User: One aspartate of this Eubacteriales flavodoxin sits on a loop where two CDRs of a nanobody meet it. How does the starting design fit around it?

Target: MTRNLILFYSQTGNTRHIAELICKQTGGILCEIKPEIPYKSLYLGGGTRVKQERRDGVHPAILPVQADVEDYDTIFLGTPNWGNGIAHPLMTFLDKHSLAGKVIYPFCTHGGGGLAHVASDIKKYCPDAEIGASFDTYGDGGSRAEKDVAAWLGHLCNHQYKFEN

Starting nanobody: QVQLQESGGGLVQAGGSLRLSCAASGNLSSFLVVGWYRQAPGKEREFVAGIRNSGFTFYADSVKGRFTISRDNAKNTVYLQMNSLKPEDTAVYYCAVTNRGAVGRPSGYKYWGQGTQVTVSS

Predicted starting complex, target first:
């Protein structure tokens, strides 16, 4: 049986919440990307660091990832929307790991910016991966989050392979 | 249980072309991935090309632009068109299938063919 990997970065917990809902419904393995130096909240210097990294093209160091990505065929790849794209710790992960031949299902949490360039950013980093249908939600998805994730996953099963534990 | 049979190998001069076929006893479209691997003498088996049941194709860097994987569902067969062949492409070529598992690693493929020899002379 093929298990899926749920690989994500989360700053405020919103993306982690969506990752946990995917895990609940698919039985996939949760794997959180963690920067070596955590970002502070936006108003305590985190936003300044993010702007500086973007300006300078810096991809921050991350802690070792706990899963061997080579063991998974299906990757749910989660990020908050940072500057209409993927978060910088995820860029570092994608610099270091090939996802060639895999299918990637992006998921994104945002404060109103939507999916934006998240899927196209992932395609640029992973040109040899199949990018599947994406999910995005405002904040942590609110009271509808579980239902919305279920609908998205149901669509994937009807048009793609079944998820099994 | 599925049985896989490769064919189409042979001797060809550098710059030439061959088309390999992988025919299956079971429905190939029911597998998540059909892949081609190769093994040269004294080397480990290495990935060459794969096609997902969605039709998405992917290749090892060493063969990109020269090899094309394709599928004919009516014939239940996957092909590897190999163009601009080099002596370095000399190997036994295997097809393999998986429903689940680690794409790109030989251990992730459950059923393997017996292989077909490709020899590229300089």
């Amino acid at each position: 049986m093929t298990r899926n990997l749920i690989l994500f970065y989360s700053q405020t917990g919103n993306t982690r919440h969506i990752a946990e809902l995917i895990c609940k419904q698919t039985g996939g393995i949760l794997c959180e990307i963690k920067p070596e130096i955590p970002y502070k909240s936006l108003y305590l210097g985190g936003g300044t660091r993010v702007k500086q990294e973007r300006r300078d093209g810096v991809h921050p160091a991350i802690l070792p990832v706990q899963a061997d990505v080579e063991d998974y065929d299906t990757i749910f790849l989660g990020t908050p929307n940072w500057g209409n794209g993927i978060a910088h710790p995820l860029m570092t992960f994608l610099d270091k790991h090939s996802l060639a031949g895999k299918v990637i299902y992006p998921f994104c949490t945002h404060g109103g910016g939507g999916l934006a360039h998240v899927a196209s950013d992932i395609k640029k980093y992973c040109p040899d991966a199949e990018i599947g249908a994406s999910f995005d939600t405002y904040g942590d998805g609110g009271s509808r989050a579980e239902k919305d994730v279920a609908a998205w996953l149901g669509h994937l099963c009807n048009h793609q392979y079944k998820f099994e534990n | 249980q599925v049985q896989l049979q490769e064919s189409g190998g042979g001797l060809v001069q550098a710059g030439g072309s061959l088309r390999l076929s992988c025919a299956a006893s079971g429905n190939l479209s029911s597998f998540l991935v059909v892949g081609w691997y190769r093994q040269a003498p004294g080397k480990e088996r290495e990935f060459v090309a794969g096609i997902r049941n969605s039709g998405f194709t992917f290749y090892a860097d060493s063969v990109k632009g020269r090899f094309t994987i394709s599928r004919d569902n009516a014939k239940n067969t996957v092909y590897l068109q190999m163009n601009s062949l080099k002596p370095e492409d000399t190997a036994v070529y295997y097809c393999a299938v998986t429903n689940r598992g680690a794409v790109g690693r030989p251990s992730g493929y459950k059923y393997w063919g017996q292989g077909t020899q490709v020899t590229v002379s300089s």

Reply: That is target D73, numbering each chain sequentially. Binder L32 in CDR1 rests against it, while binder R52 in CDR2 forms salt bridges with it and target E130. Binder F56 covers target D128, A129 and E130, and binder R105 in CDR3 pairs with target D68 and D71. All structures here are predicted, and every change in binding is a model's assessment of them, with nothing measured. From here on, residues are the binder's unless labelled as the target's.

User: What does R100G in CDR3 do?

Reply: It ranks better than the start and becomes the running best. The arginine only grazes target M1 and T2, and the glycine just reaches target D73. Elsewhere, R105 gains a salt bridge to target E70, while R52 loses its packing against target E130. Shedding a long, little-used side chain may let CDR3 settle against the acidic surface.

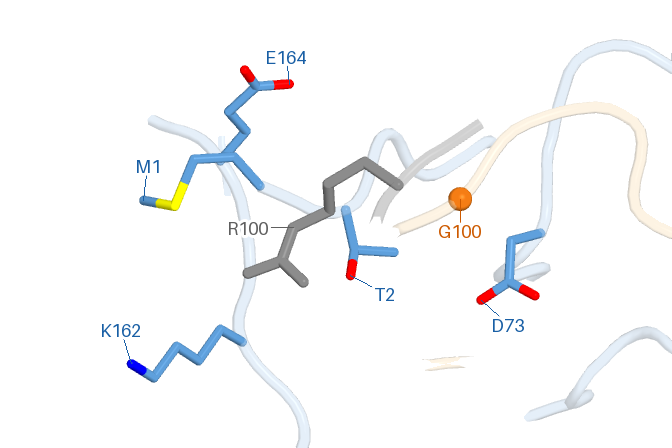
R100G near target M1, T2 and D73, with the old side chain gray, the new one orange and target residues blue. Dashes in these pictures mark polar contacts in a single prediction; only those that persist from model to model count as bonds in the text.

User: And L32I/V33I/A102S on top of that?

Reply: This variant is expected to enhance affinity, so all three mutations carry forward. Position 32 trades packing on target T2 for a light touch on target D73, and the faint contact at 33 moves from target D73 to target G101. Where A102 merely brushes target E70 and D71, serine hydrogen-bonds to the backbone of target E70. Its hydroxyl is a plausible contributor, though this variant cannot separate the three.

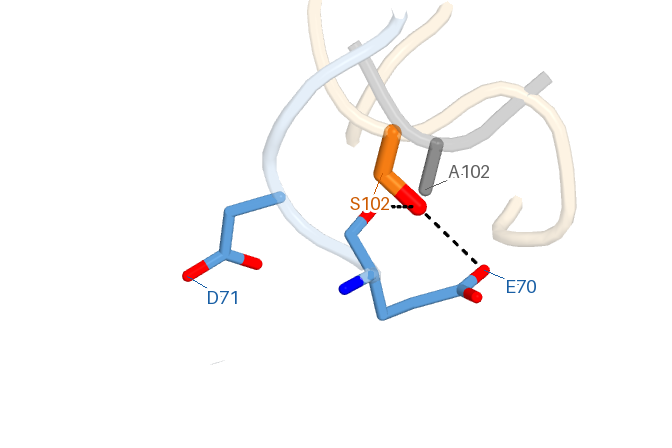
A102S beside target E70 and D71.

User: What about S102G?

Reply: It ranks worse, and serine stays. Glycine only skims target E70, D71 and Y72, without the bond to the target E70 backbone. Neighbouring G101 also loses its backbone-to-backbone hydrogen bond with target D73, suggesting that serine helps hold this stretch of CDR3 in position.

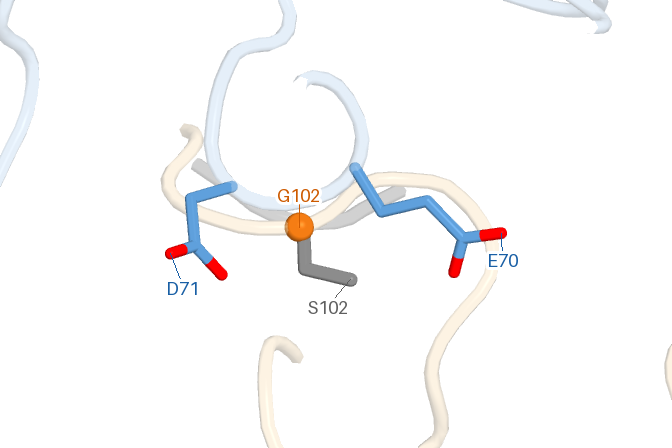
S102G beside target E70 and D71.

User: How does F56I/V103R fare?

Reply: It ranks far worse, with no reliable placement on the target. In the running best, F56 lies across target D128, A129 and E130, and V103 fits against target D73 and G101. Losing the flat ring or crowding arginine into valine's space could each be responsible.

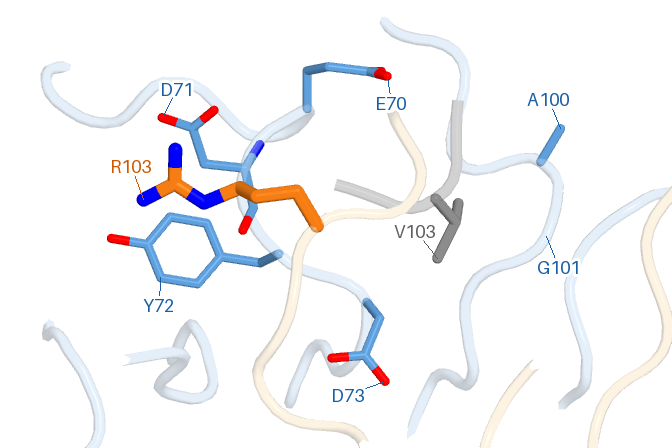
V103R laid onto the earlier design's pose, near target D71, D73 and G101.

User: What happens with I32A/F58Y/R105K?

Reply: Predicted affinity drops sharply, and the binding geometry becomes uncertain. Beforehand, I32 grazes target D73, F58 leans on target G101, and R105 bridges target D68, E70 and D71. Lysine keeps the charge but lacks arginine's broad, forked tip for engaging several carboxylates. That may matter, though the other two mutations could share the blame.

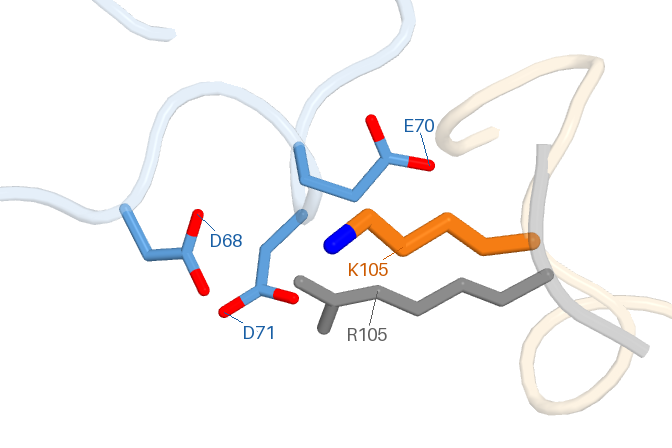
R105K laid onto the earlier design's pose, with target D68, E70 and D71.

User: And S102A/G108S?

Reply: The pair ranks worse than the running best. Alanine gives up the hydrogen bond to the target E70 backbone for faint contact with target E70 and D71. Position 108 has no lasting contact either way, and I32 gains packing on target Y161. As with S102G, the missing hydroxyl looks the likelier cause.

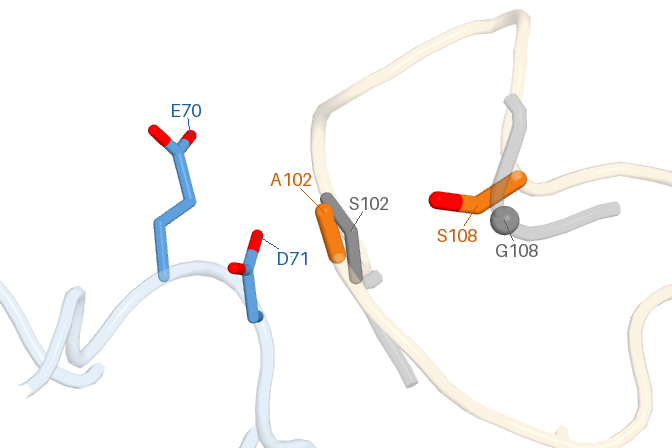
S102A/G108S, with target E70 and D71.

User: What does I32W do in CDR1?

Reply: It is expected to reduce affinity greatly. Isoleucine hardly reaches target D73, yet with tryptophan the model finds no convincing complex. A lightly engaged position need not have spare room, and the large indole may simply not fit.

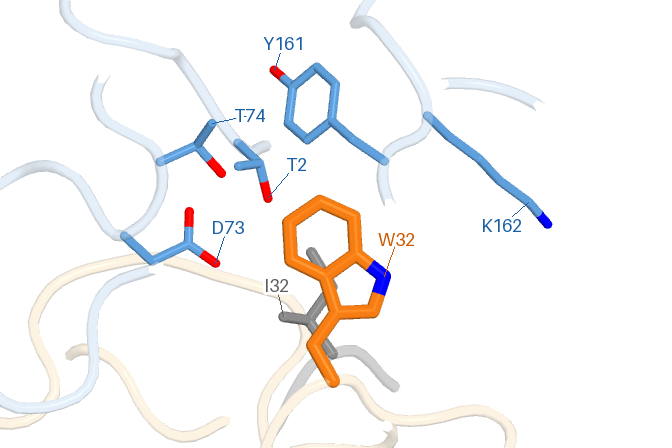
I32W near target T2, D73 and Y161.

User: How about N53S/F56I in CDR2?

Reply: This ranks far worse and yields no trustworthy pose. N53 has only marginal contact with target Q160, whereas F56 covers the target loop from D128 to E130. Suspicion falls on the lost ring, though the pair does not isolate it.

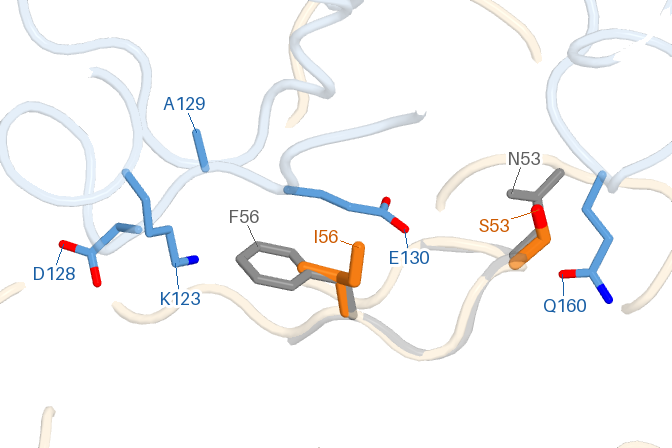
N53S/F56I laid onto the earlier design's pose, with target D128, A129, E130 and Q160.

User: And R52K/G101S?

Reply: A large loss of affinity is predicted, with no dependable structure. In the running best, R52 bridges target D73 and E130, bonds to the backbone of target G101 and rests on target V103. Lysine would probably struggle to do all that. The binder's own G101 bonds to target D73 through its backbone, a close approach that a side chain might obstruct.

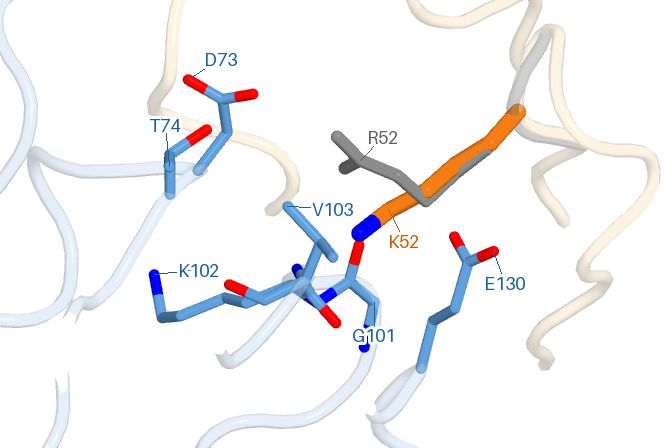
R52K laid onto the earlier design's pose, among target D73, G101, V103 and E130.

User: What comes of F58H/G101M/S102L?

Reply: The variant ranks far worse, and the model cannot place it with confidence. It alters the ring lying on target G101, the glycine bonded to target D73 and the serine bonded to target E70. Two bulky hydrophobic residues seem ill suited to a close, polar contact, but their separate effects are unknown.

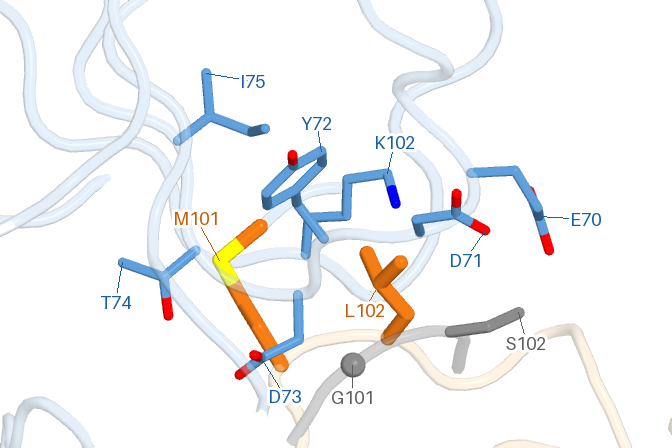
G101M/S102L laid onto the earlier design's pose, near target E70, D71 and D73.

User: What about G100N alone?

Reply: It ranks worse, so glycine remains. G100 lightly touches target T2 and D73, while asparagine makes a backbone-to-backbone hydrogen bond with target D73. However, G101 loses its equivalent bond, and V103 loses its packing on target D73 and G101. The new bond seems to come at the cost of the loop's wider fit.

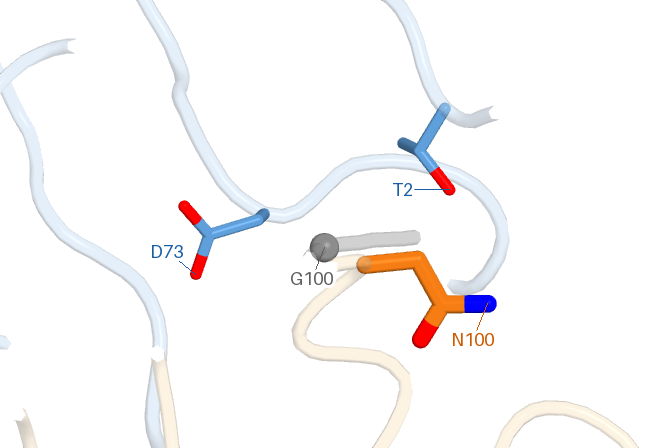
G100N beside target T2 and D73.

User: And F56Q/F58L/V103L?

Reply: Expected affinity falls steeply, and no clear pose emerges. The variant removes the rings lying on the target's D128 to E130 loop and on target G101, and enlarges the valine beside target D73 and G101. Leucine is still hydrophobic, so shape may matter, although F56Q alone might explain the loss.

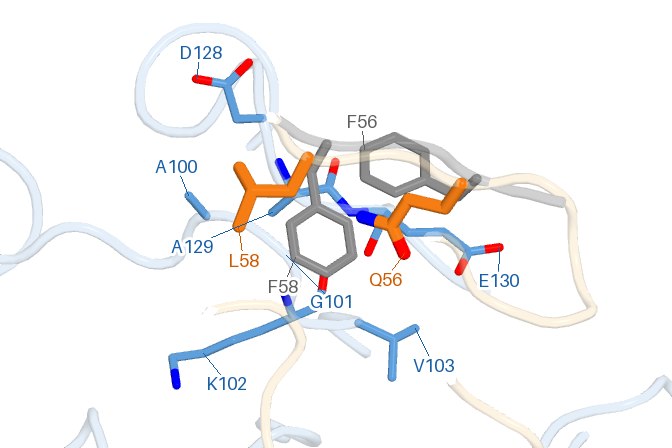
F56Q/F58L laid onto the earlier design's pose, with target G101, D128, A129 and E130.

User: How does N99E in CDR3 compare?

Reply: It ranks better and joins the running best. Asparagine grazes target E164, and glutamate has no persistent target contact in this variant. The contacts do not explain the gain.

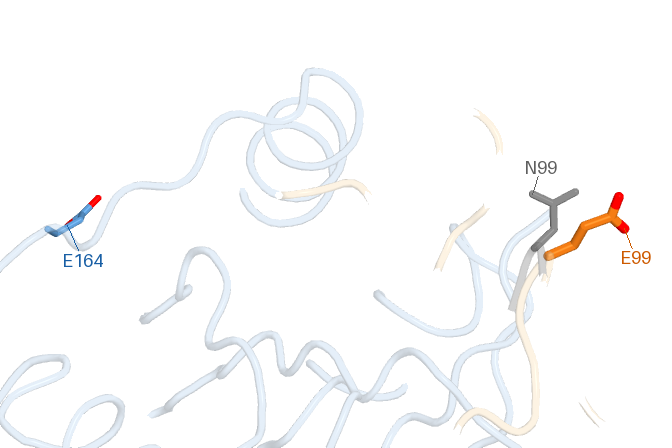
N99E, with target E164.

User: What does I33V/G104N do?

Reply: It is expected to enhance affinity, and both mutations are kept. Restoring valine at 33 drops a faint contact with target G101. At 104, glycine's backbone hydrogen bond to target E70 gives way to asparagine's light contact with target E70 and A100. S102, whose partner atom varies between predictions, shifts from the side chain of target E70 to its backbone. The loop may sit better, but neither mutation can take sole credit.

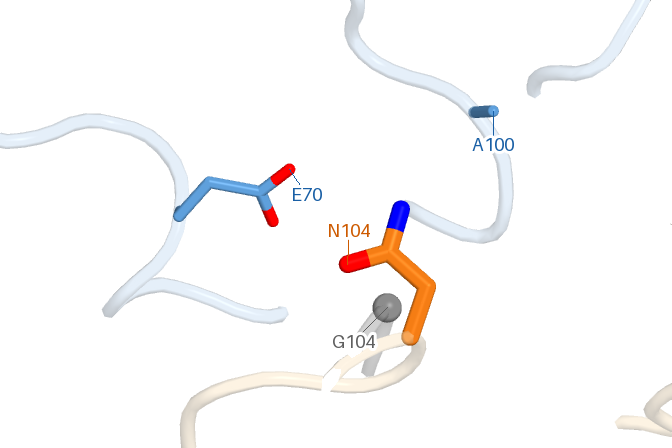
G104N near target E70 and A100.

User: And I32M/G101L/N104S?

Reply: That ranks far worse, with no credible docked arrangement. In the running best, I32 rests on target T2, G101 bonds to target D73, and N104 skims target E70 and A100. Leucine may block the close approach at 101, although that glycine is only ever replaced alongside other mutations.

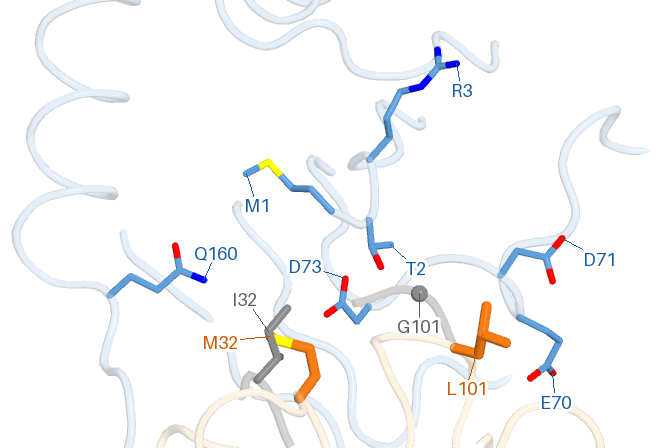
I32M/G101L near target T2, D71 and D73.

User: What about N53R?

Reply: It is expected to reduce affinity, so N53 stays. A slight contact with target Q160 becomes an equally slight one with target Y161, and R52 gains packing on target K102. These shifts leave the loss unexplained, but the added charge finds no salt bridge despite the acidic site.

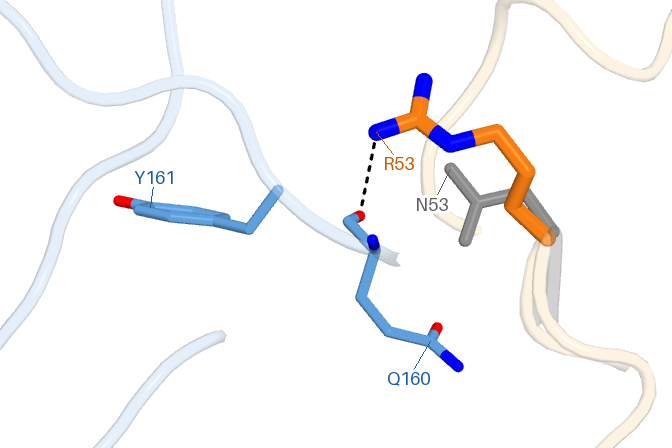
N53R beside target Q160 and Y161.

User: What does F56I do by itself?

Reply: It ranks far worse. Phenylalanine covers target D128, A129 and E130, while isoleucine only brushes the two acids. R52 loses its packing on target V103, and G101 loses a hydrogen bond to target D73. Gains elsewhere do not compensate: R52 recovers a lapsed salt bridge to target D73, F58 meets target A100, and S102 meets target D71. The flat ring appears to seat the interface, and losing it could suffice to explain both earlier variants containing F56I.

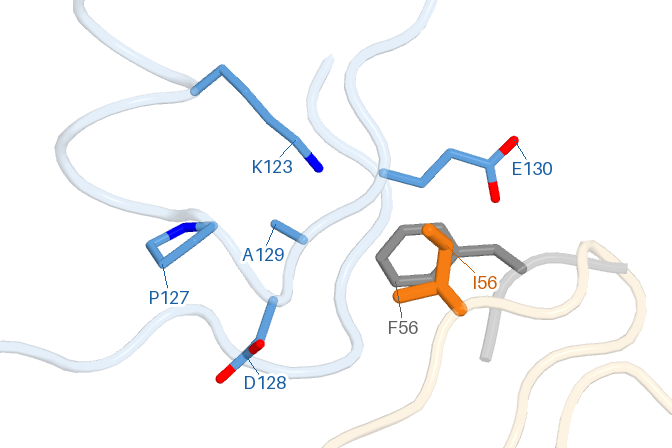
F56I against target D128, A129 and E130.

User: And R52Y/S102Y?

Reply: This variant is expected to reduce affinity severely, and its pose is unresolved. R52 pairs with target E130, bonds to the target G101 backbone and rests on target V103, while S102 bonds to the target E70 backbone. Tyrosine lacks the charge of the first and carries its hydroxyl much farther out than the second, so either mutation could disrupt the fit.

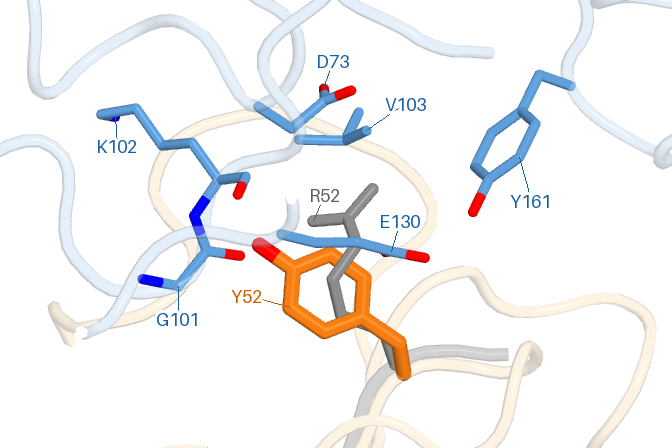
R52Y laid onto the earlier design's pose, among target G101, V103 and E130.

User: Which design comes out best overall?

Reply: The one carrying L32I/N99E/R100G/A102S/G104N, with position 33 back at valine. It ranks far better than the start and has a confidently predicted interface.

Final nanobody: QVQLQESGGGLVQAGGSLRLSCAASGNLSSFIVVGWYRQAPGKEREFVAGIRNSGFTFYADSVKGRFTISRDNAKNTVYLQMNSLKPEDTAVYYCAVTEGGSVNRPSGYKYWGQGTQVTVSS

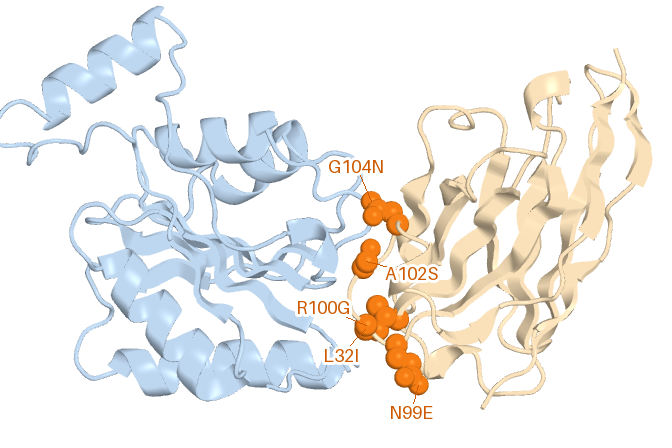
The final complex, with the target pale blue, the binder pale orange and side chains that differ from the start as orange spheres.

User: So what does this target want from a binder?

Reply: The predictions favor well-placed positive charges and flat rings. R52 pairs with target E130, which also takes a hydrogen bond from S54. R105 pairs with target D68 and D71, and framework K64 with target D128. F56 lies across the target's D128 to E130 loop, the best-supported packing requirement, and F58 rests on target G101.

In CDR3 they favor small residues that let the backbones meet: glycine at 100, glycine at 101 bonding to target D73, serine at 102 bonding to the target E70 backbone, and a compact valine at 103. E99 is also favored, though its bond to target M1 in the final model uses only backbone atoms. Isoleucine at 32 fits against target T2.

They argue against tryptophan at 32, arginine at 53, asparagine at 100, and losing the ring at 56 or the small hydroxyl side chain at 102. Replacing R52, F58, G101, V103 or R105 also looks risky, though that evidence comes only from combined mutations.